The starting design is a 92-residue minibinder set against a Verrucomicrobiota methylated-DNA--[protein]-cysteine S-methyltransferase, possibly a single domain of it.

Target sequence: MSAHNFATAIGDCSISWDGDVVTGFALLAPAETSAPAPAWVNALIARVQSHLRGEPQDFTDVAYAWHQVSDFQASIYHAALKIKSGQTATYGDLARAIGQPPAVSRAVGTALGQNPWPLLVPCHRFIGANGKMTGFSARGGITTKLQLLAIEGSELFPA

Starting design: MSRQLAALRRALRELQRRNPRRRHRRGRSRLLDYLRRHPDAISEADLEIIALYIEARYDFAERTGDLDALADLIRLVEAAERVLARHERRNR

The two are predicted to dock like this:
């Protein structure tokens, strides 16, 4: 497993990979660089840097290491990838998108907090019902979540 | 909290003053509408989050020069100040 540290407009981040897949992303949490980044990782880094400068990027095409997460987590993260920059949704919307009842919303929030790829898999785009910002257990905390929403021009409260 | 919001208002107005050619009318803000319609539903913890959000929006606008939301952000901080003043009167 290889890791590479890089600078962005909002601070240092790190990406990790194994062969052809991204195994992790640490937003505002630099890691020791253990290997030079191959061309495809450098291309992804450039897209992250562009996104954080306010030039929206779509990370649905990233080769995520799906084997390291549960089937439940994978279903949640695949559904989360459908929410675009500038949009938000609720935890209940996400439960519904994977065919689960609203009662599953707590487990959905837990799975989003365990997201190995914050930003890339956009856990920051999910908020509490009625637009309330209830908590954000993803890496980087609530401050980082708000920074990402601001960069994306998202409304804090949905319509 | 009141010092934080006042500092944000001053920063946003200074950014507005430095960019006088910008058109100030932007789209509708759902958060602003909520603050105006339901001030008693907004907790002090909610106000802290709203202040952090406005700060993040200010930082982004200053860094990039994207001032499309500036007028709405000024209105947002003023609405948040009114909600806070309401809370402080009730807590006396």
């Amino acid at each position: 497993m290889s890791a590479h540290n890089f600078a962005t407009a909002i601070g240092d981040c790190s990406i990790s990979w194994d062969g052809d897949v991204v195994t992790g992303f640490a937003l505002l949490a630099p890691a020791e660089t253990s290997a030079p980044a191959p061309a495809w990782v450098n291309a992804l880094i450039a897209r992250v840097q562009s996104h954080l400068r306010g030039e929206p990027q779509d990370f649905t095409d990233v080769a995520y290491a799906w084997h390291q997460v549960s089937d439940f987590q994978a279903s949640i993260y695949h559904a989360a990838l459908k929410i675009k920059s500038g949009q938000t949704a609720t935890y209940g919307d996400l439960a519904r998108a994977i065919g689960q009842p609203p009662a599953v919303s707590r487990a959905v929030g837990t799975a989003l907090g365990q997201n190995p790829w914050p930003l890339l898999v956009p856990c920051h785009r999910f908020i509490g019902a009625n637009g309330k910002m209830t908590g954000f257990s993803a890496r980087g905390g609530i401050t980082t979540k708000l920074q990402l929403l601001a960069i994306e021009g998202s409304e804090l409260f949905p319509a | 909290m009141s010092r934080q919001l006042a500092a944000l208002r001053r920063a946003l107005r200074e950014l507005q003053r430095r960019n006088p050619r910008r058109r100030h009318r932007r789209g509708r803000s759902r958060l602003l509408d909520y603050l105006r319609r339901h001030p008693d539903a907004i907790s002090e913890a909610d106000l802290e989050i709203i202040a952090l959000y406005i700060e993040a929006r200010y930082d982004f606008a200053e860094r990039t020069g994207d001032l499309d939301a500036l007028a709405d952000l000024i209105r947002l901080v003023e609405a948040a100040e009114r909600v806070l003043a309401r809370h402080e009167r009730r807590n006396r």

Binder helix 3 lies along the target helix bearing L146, Q147, A150 and I151, while binder D46 forms a salt bridge with target K132. Binder helix 2 meets the target's C-terminal loop, E155 to A159. All structures and binding effects here come from computation rather than measurement. Each variant is compared with the baseline, the best design so far.

## Variant 1

What happens when the binder takes N19H and Y53D?

Result: The pair is predicted to be neutral. Binder loop position 19 makes no stable target contact either way. In helix 3, D53 still touches target L146 and L156 but lacks the tyrosine's hydrogen bond to the S154 backbone, suggesting that this bond is dispensable here. The baseline stands.

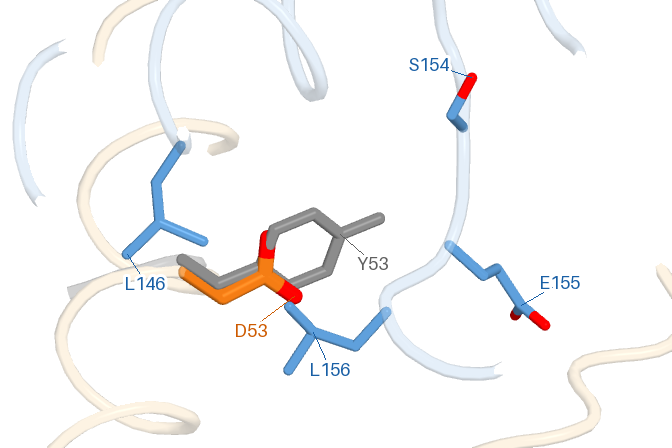
Y53D near target L146, S154 and L156, with the old side chain gray, the new one orange and target residues blue. Throughout, dashed lines are the polar contacts of just the one model drawn; only those that persist from model to model count as bonds in the text.

## Variant 2

How does T64R, in binder helix 3, affect binding?

Result: It gives a predicted gain. Threonine only grazes target R53, whereas arginine hydrogen-bonds to that residue's backbone, probably thanks to its longer reach. Binder F60 also picks up contact with target R53, and binder Y53 with target A150. T64R enters the baseline.

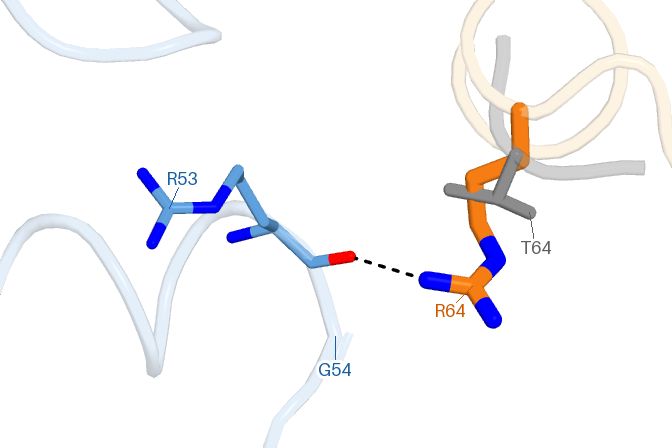
T64R beside target R53 and G54.

## Variant 3

What follows from combining I42F with Y53D?

Result: The combination is predicted to impair binding and is dropped. Binder loop position 42 has no lasting target contact before or after. D53 gives up target A150 and the S154 hydrogen bond, and binder I49 and L52 both lose target L146. Thinner hydrophobic packing may be responsible, though neither substitution is isolated.

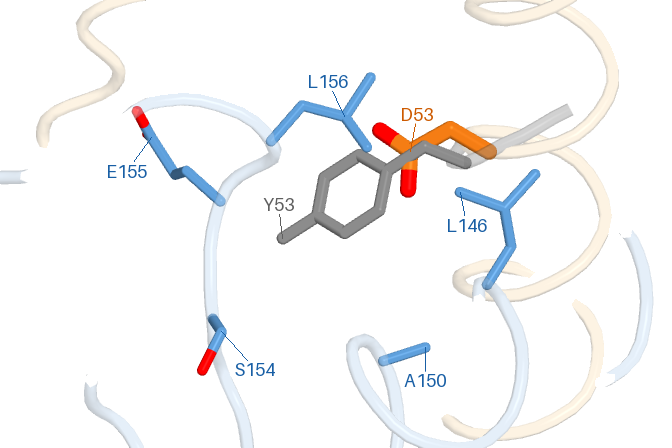
Y53D with target L146, A150, S154 and L156.

## Variant 4

What does I50F do in binder helix 3?

Result: It brings a large predicted loss and is discarded. Isoleucine rests against target L156 and F157, but phenylalanine holds no stable contact. Binder L31 also loses its backbone hydrogen bond to target E155. The ring is probably too bulky for this spot beside the target loop.

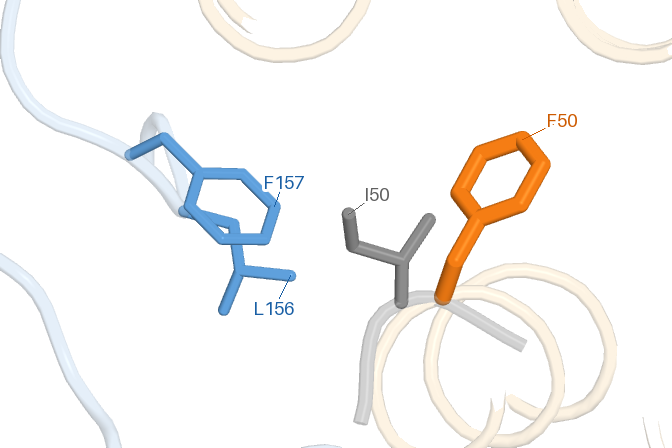
I50F near target L156 and F157.

## Variant 5

How do L31D and Y53D fare together?

Result: This variant is superior by the score. In binder helix 2, L31 touches target F157 and makes a backbone hydrogen bond to E155. D31 keeps both, adds packing against E155 and L156, and hydrogen-bonds to the backbone of L156 and F157. Carboxylates accept bonds from backbone NH groups well, which may outweigh the like charge of nearby E155.

Binder D53 again sheds the A150 contact and S154 bond. Its earlier pairings point to L31D as the likelier source of the gain, without proving it. Both substitutions join the baseline.

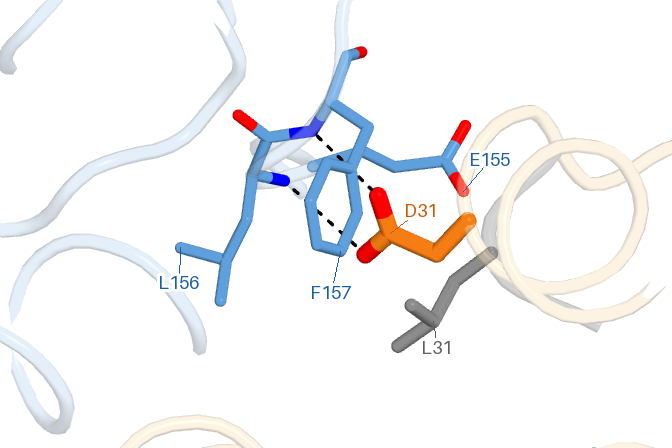
L31D beside target E155, L156 and F157.

## Variant 6

What is the effect of F60I with R64K, both in binder helix 3?

Result: The pair is predicted to diminish binding and is set aside. F60 covers target R53, G54 and I151, while the smaller isoleucine touches A150 and I151. K64 fails to keep arginine's hydrogen bond to the target R53 backbone, so positive charge alone seems insufficient. Either change could account for the loss.

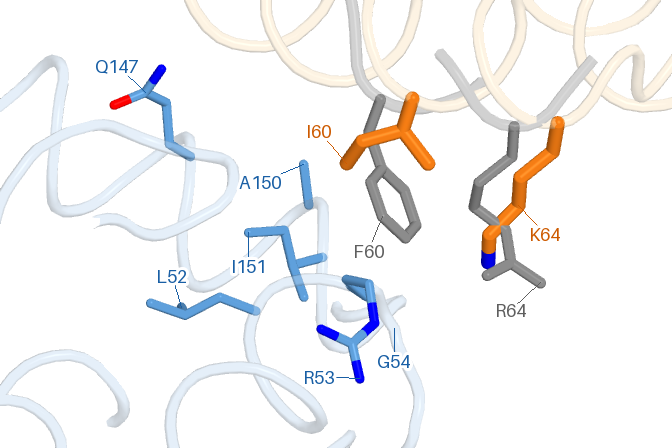
F60I and R64K near target R53, G54, A150 and I151.

## Variant 7

What comes of A45E and R63M in binder helix 3?

Result: Predicted binding is essentially unchanged, and so is the baseline. Position 45 has no stable target contact with either residue. R63 merely brushes target A9, I10, L52 and I151, and methionine settles against A9, a peripheral contact that seems to add little.

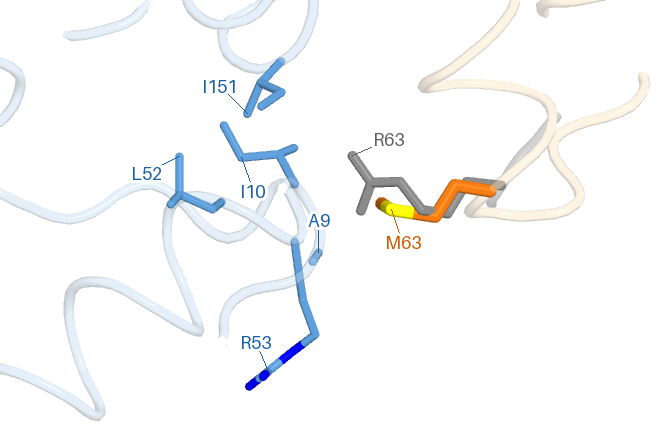
R63M near target A9, I10, L52 and I151.

## Variant 8

How does the binder respond to I50V plus D59R in helix 3?

Result: These substitutions are predicted to be neutral and are not kept. Valine preserves isoleucine's contact with target F157, consistent with a site suited to compact, branched hydrophobic residues. Position 59 engages no target residue with either charge.

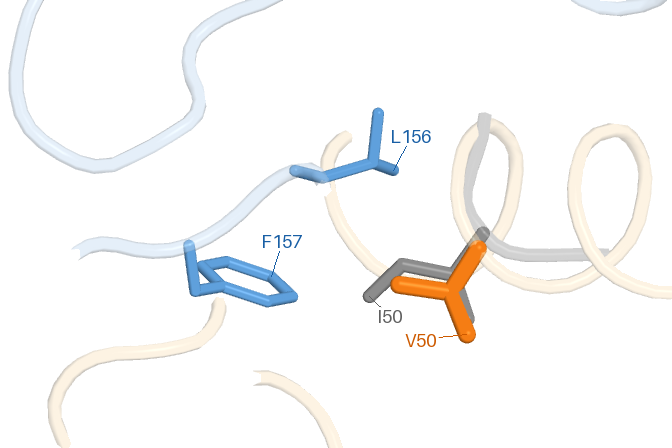
I50V beside target L156 and F157.

## Variant 9

Where do S43D and Y58V leave the design?

Result: It scores about level with the baseline, which stays. In a binder loop, D43 forms a salt bridge with target K132 that serine lacked, while helix position 58 remains out of contact. Binder D46 already pairs with that lysine, so a second partner may offer little.

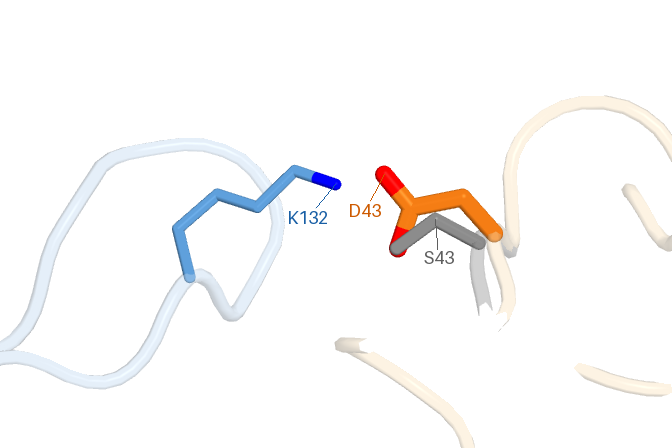
S43D with target K132.

## Variant 10

What happens with A56P and F60L in binder helix 3?

Result: They are predicted to be strongly deleterious and are rejected. In the baseline, A56 sits against target L146 and Q147, and F60 against R53, G54 and I151. The variant cannot be placed reliably, so its contacts are unknown. Proline may distort the helix, and leucine offers less surface than phenylalanine.

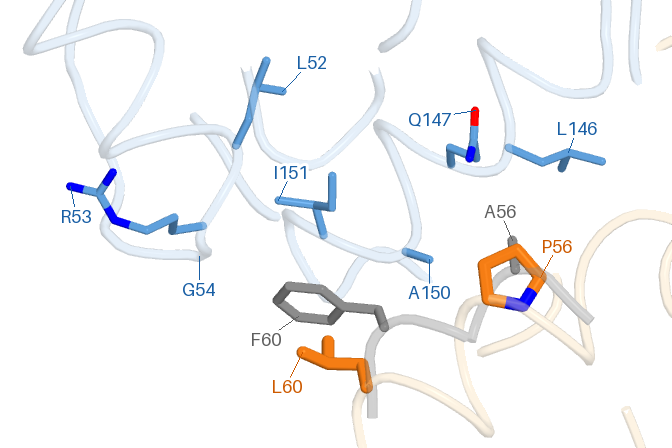
F60L and A56P overlaid on the baseline pose, near target R53, G54, L146, Q147 and I151.

## Variant 11

How does the binder fare with D31M and I49T?

Result: The outcome is a predicted loss, so the baseline holds. M31 still touches target L156 and F157 but lacks aspartate's hydrogen bonds to their backbone, and binder R30 loses its bond to F157 too. In helix 3, the smaller, more polar T49 keeps target M133 but releases L146. Both changes plausibly contribute.

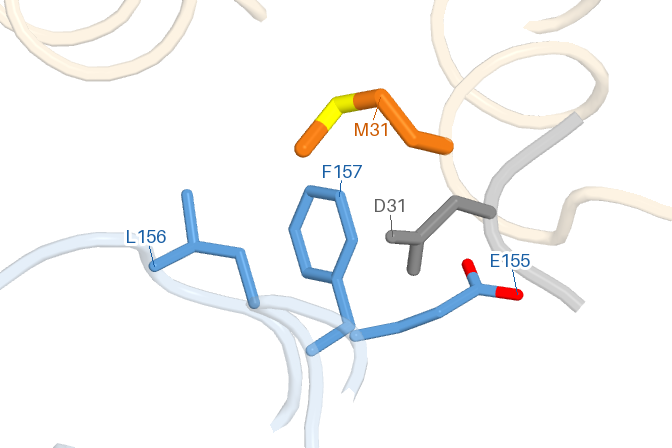
D31M beside target E155, L156 and F157.

## Variant 12

What do I49S and L52N do in binder helix 3?

Result: They are predicted to impair binding severely and are not adopted. Binder I49 lies against target M133 and L146, while binder L52 skims I142 and L146. No dependable bound structure emerges for the variant. Two polar side chains are probably a poor match for this hydrophobic patch.

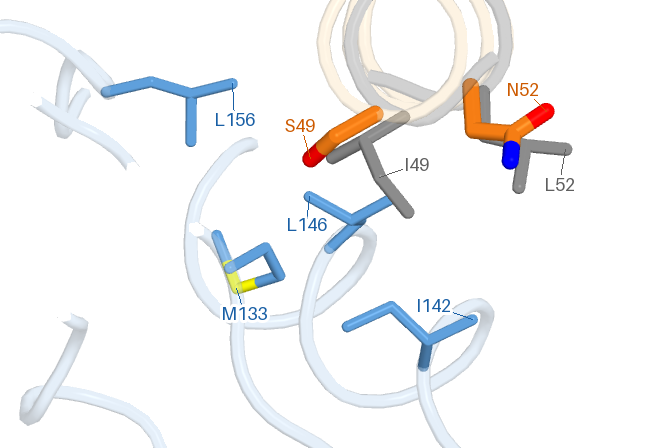
I49S and L52N overlaid on the baseline pose, near target M133, I142 and L146.

## Variant 13

What is the effect of N19Y in the binder?

Result: It is predicted to be neutral, leaving the baseline in place. Like histidine earlier, neither asparagine nor tyrosine holds a target contact from this loop, which likely explains the tolerance.

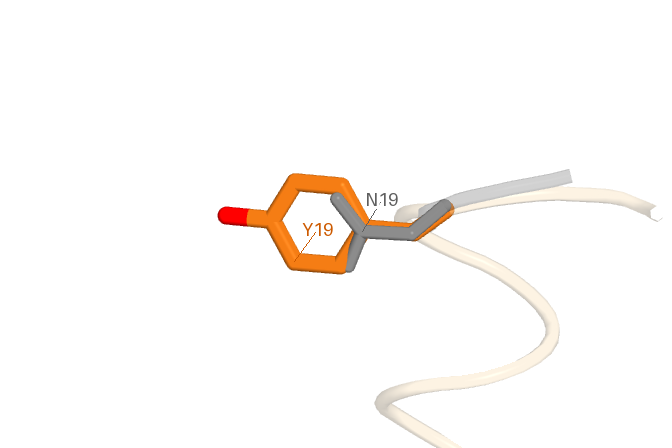
N19Y, with no target residue close enough to be drawn.

## Variant 14

How does R30I, in binder helix 2, change binding?

Result: This single substitution causes a large predicted loss and is discarded. R30 forms a salt bridge and a backbone hydrogen bond with target E155, bonds to the F157 backbone and touches A159. With isoleucine, the binding pose is uncertain. Its short, nonpolar side chain cannot supply the salt bridge, which probably helps anchor the target loop.

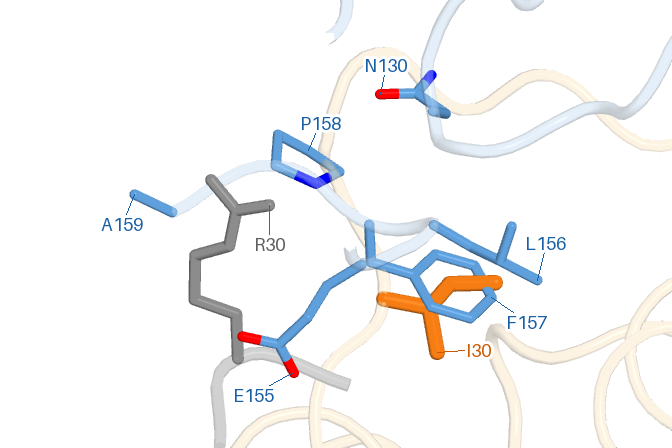
R30I overlaid on the baseline pose, near target E155, F157 and A159.

## Variant 15

What follows from I49A with F60Y in binder helix 3?

Result: The variant is far inferior by the score, has no trustworthy pose and is dropped. Alanine removes most of the side chain that covered target M133 and L146. Tyrosine adds a hydroxyl to the ring lying against target R53, G54 and I151, possibly crowding it. The two effects cannot be separated.

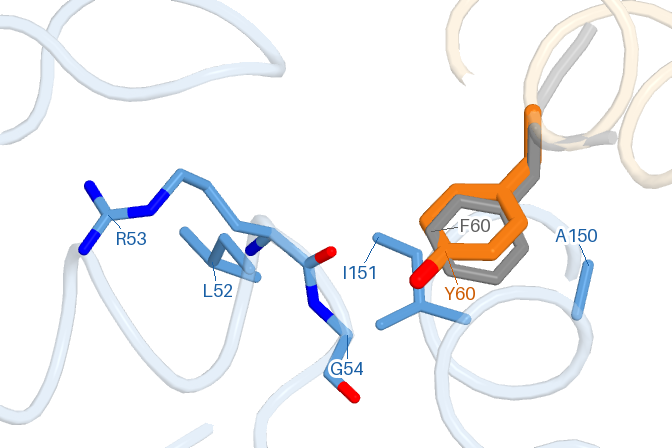
F60Y overlaid on the baseline pose, near target R53, G54 and I151.

## The overall design

The best design is variant 5, carrying L31D, Y53D and T64R. It is predicted to improve binding greatly over the start, with a confidently modelled interface.

Final design: MSRQLAALRRALRELQRRNPRRRHRRGRSRDLDYLRRHPDAISEADLEIIALDIEARYDFAERRGDLDALADLIRLVEAAERVLARHERRNR

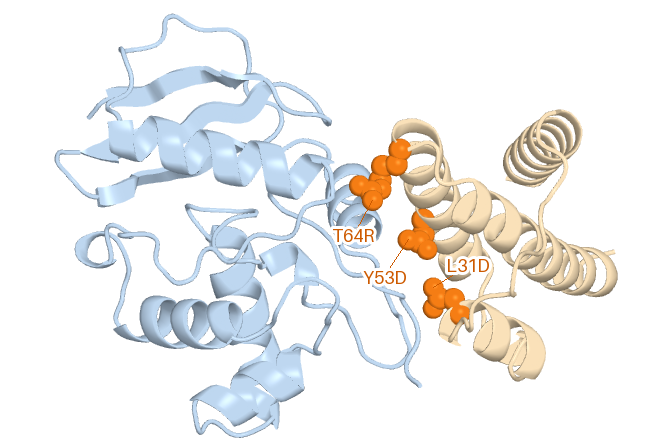
The whole final complex, with the target pale blue, the binder pale orange and side chains that differ from the start as orange spheres.

## What the target wants

At the target's C-terminal loop, the predictions favor binder R30 pairing with E155, D31 bonding to the L156 and F157 backbone, and a compact isoleucine or valine at binder position 50 against F157. Along helix 3, they favor hydrophobic I49 over target M133 and L146, A56 against L146 and Q147, F60 over G54 and I151, and R64 reaching the target R53 backbone. The preferences at 31, 49, 56 and 60 rest on paired substitutions and are less certain.

Binder position 53 can accommodate tyrosine or aspartate, and one acidic partner for target K132, binder D46, appears sufficient. The predictions argue against isoleucine at binder position 30, a bulky ring at 50, small or polar residues at 49, and proline within the contacting helix.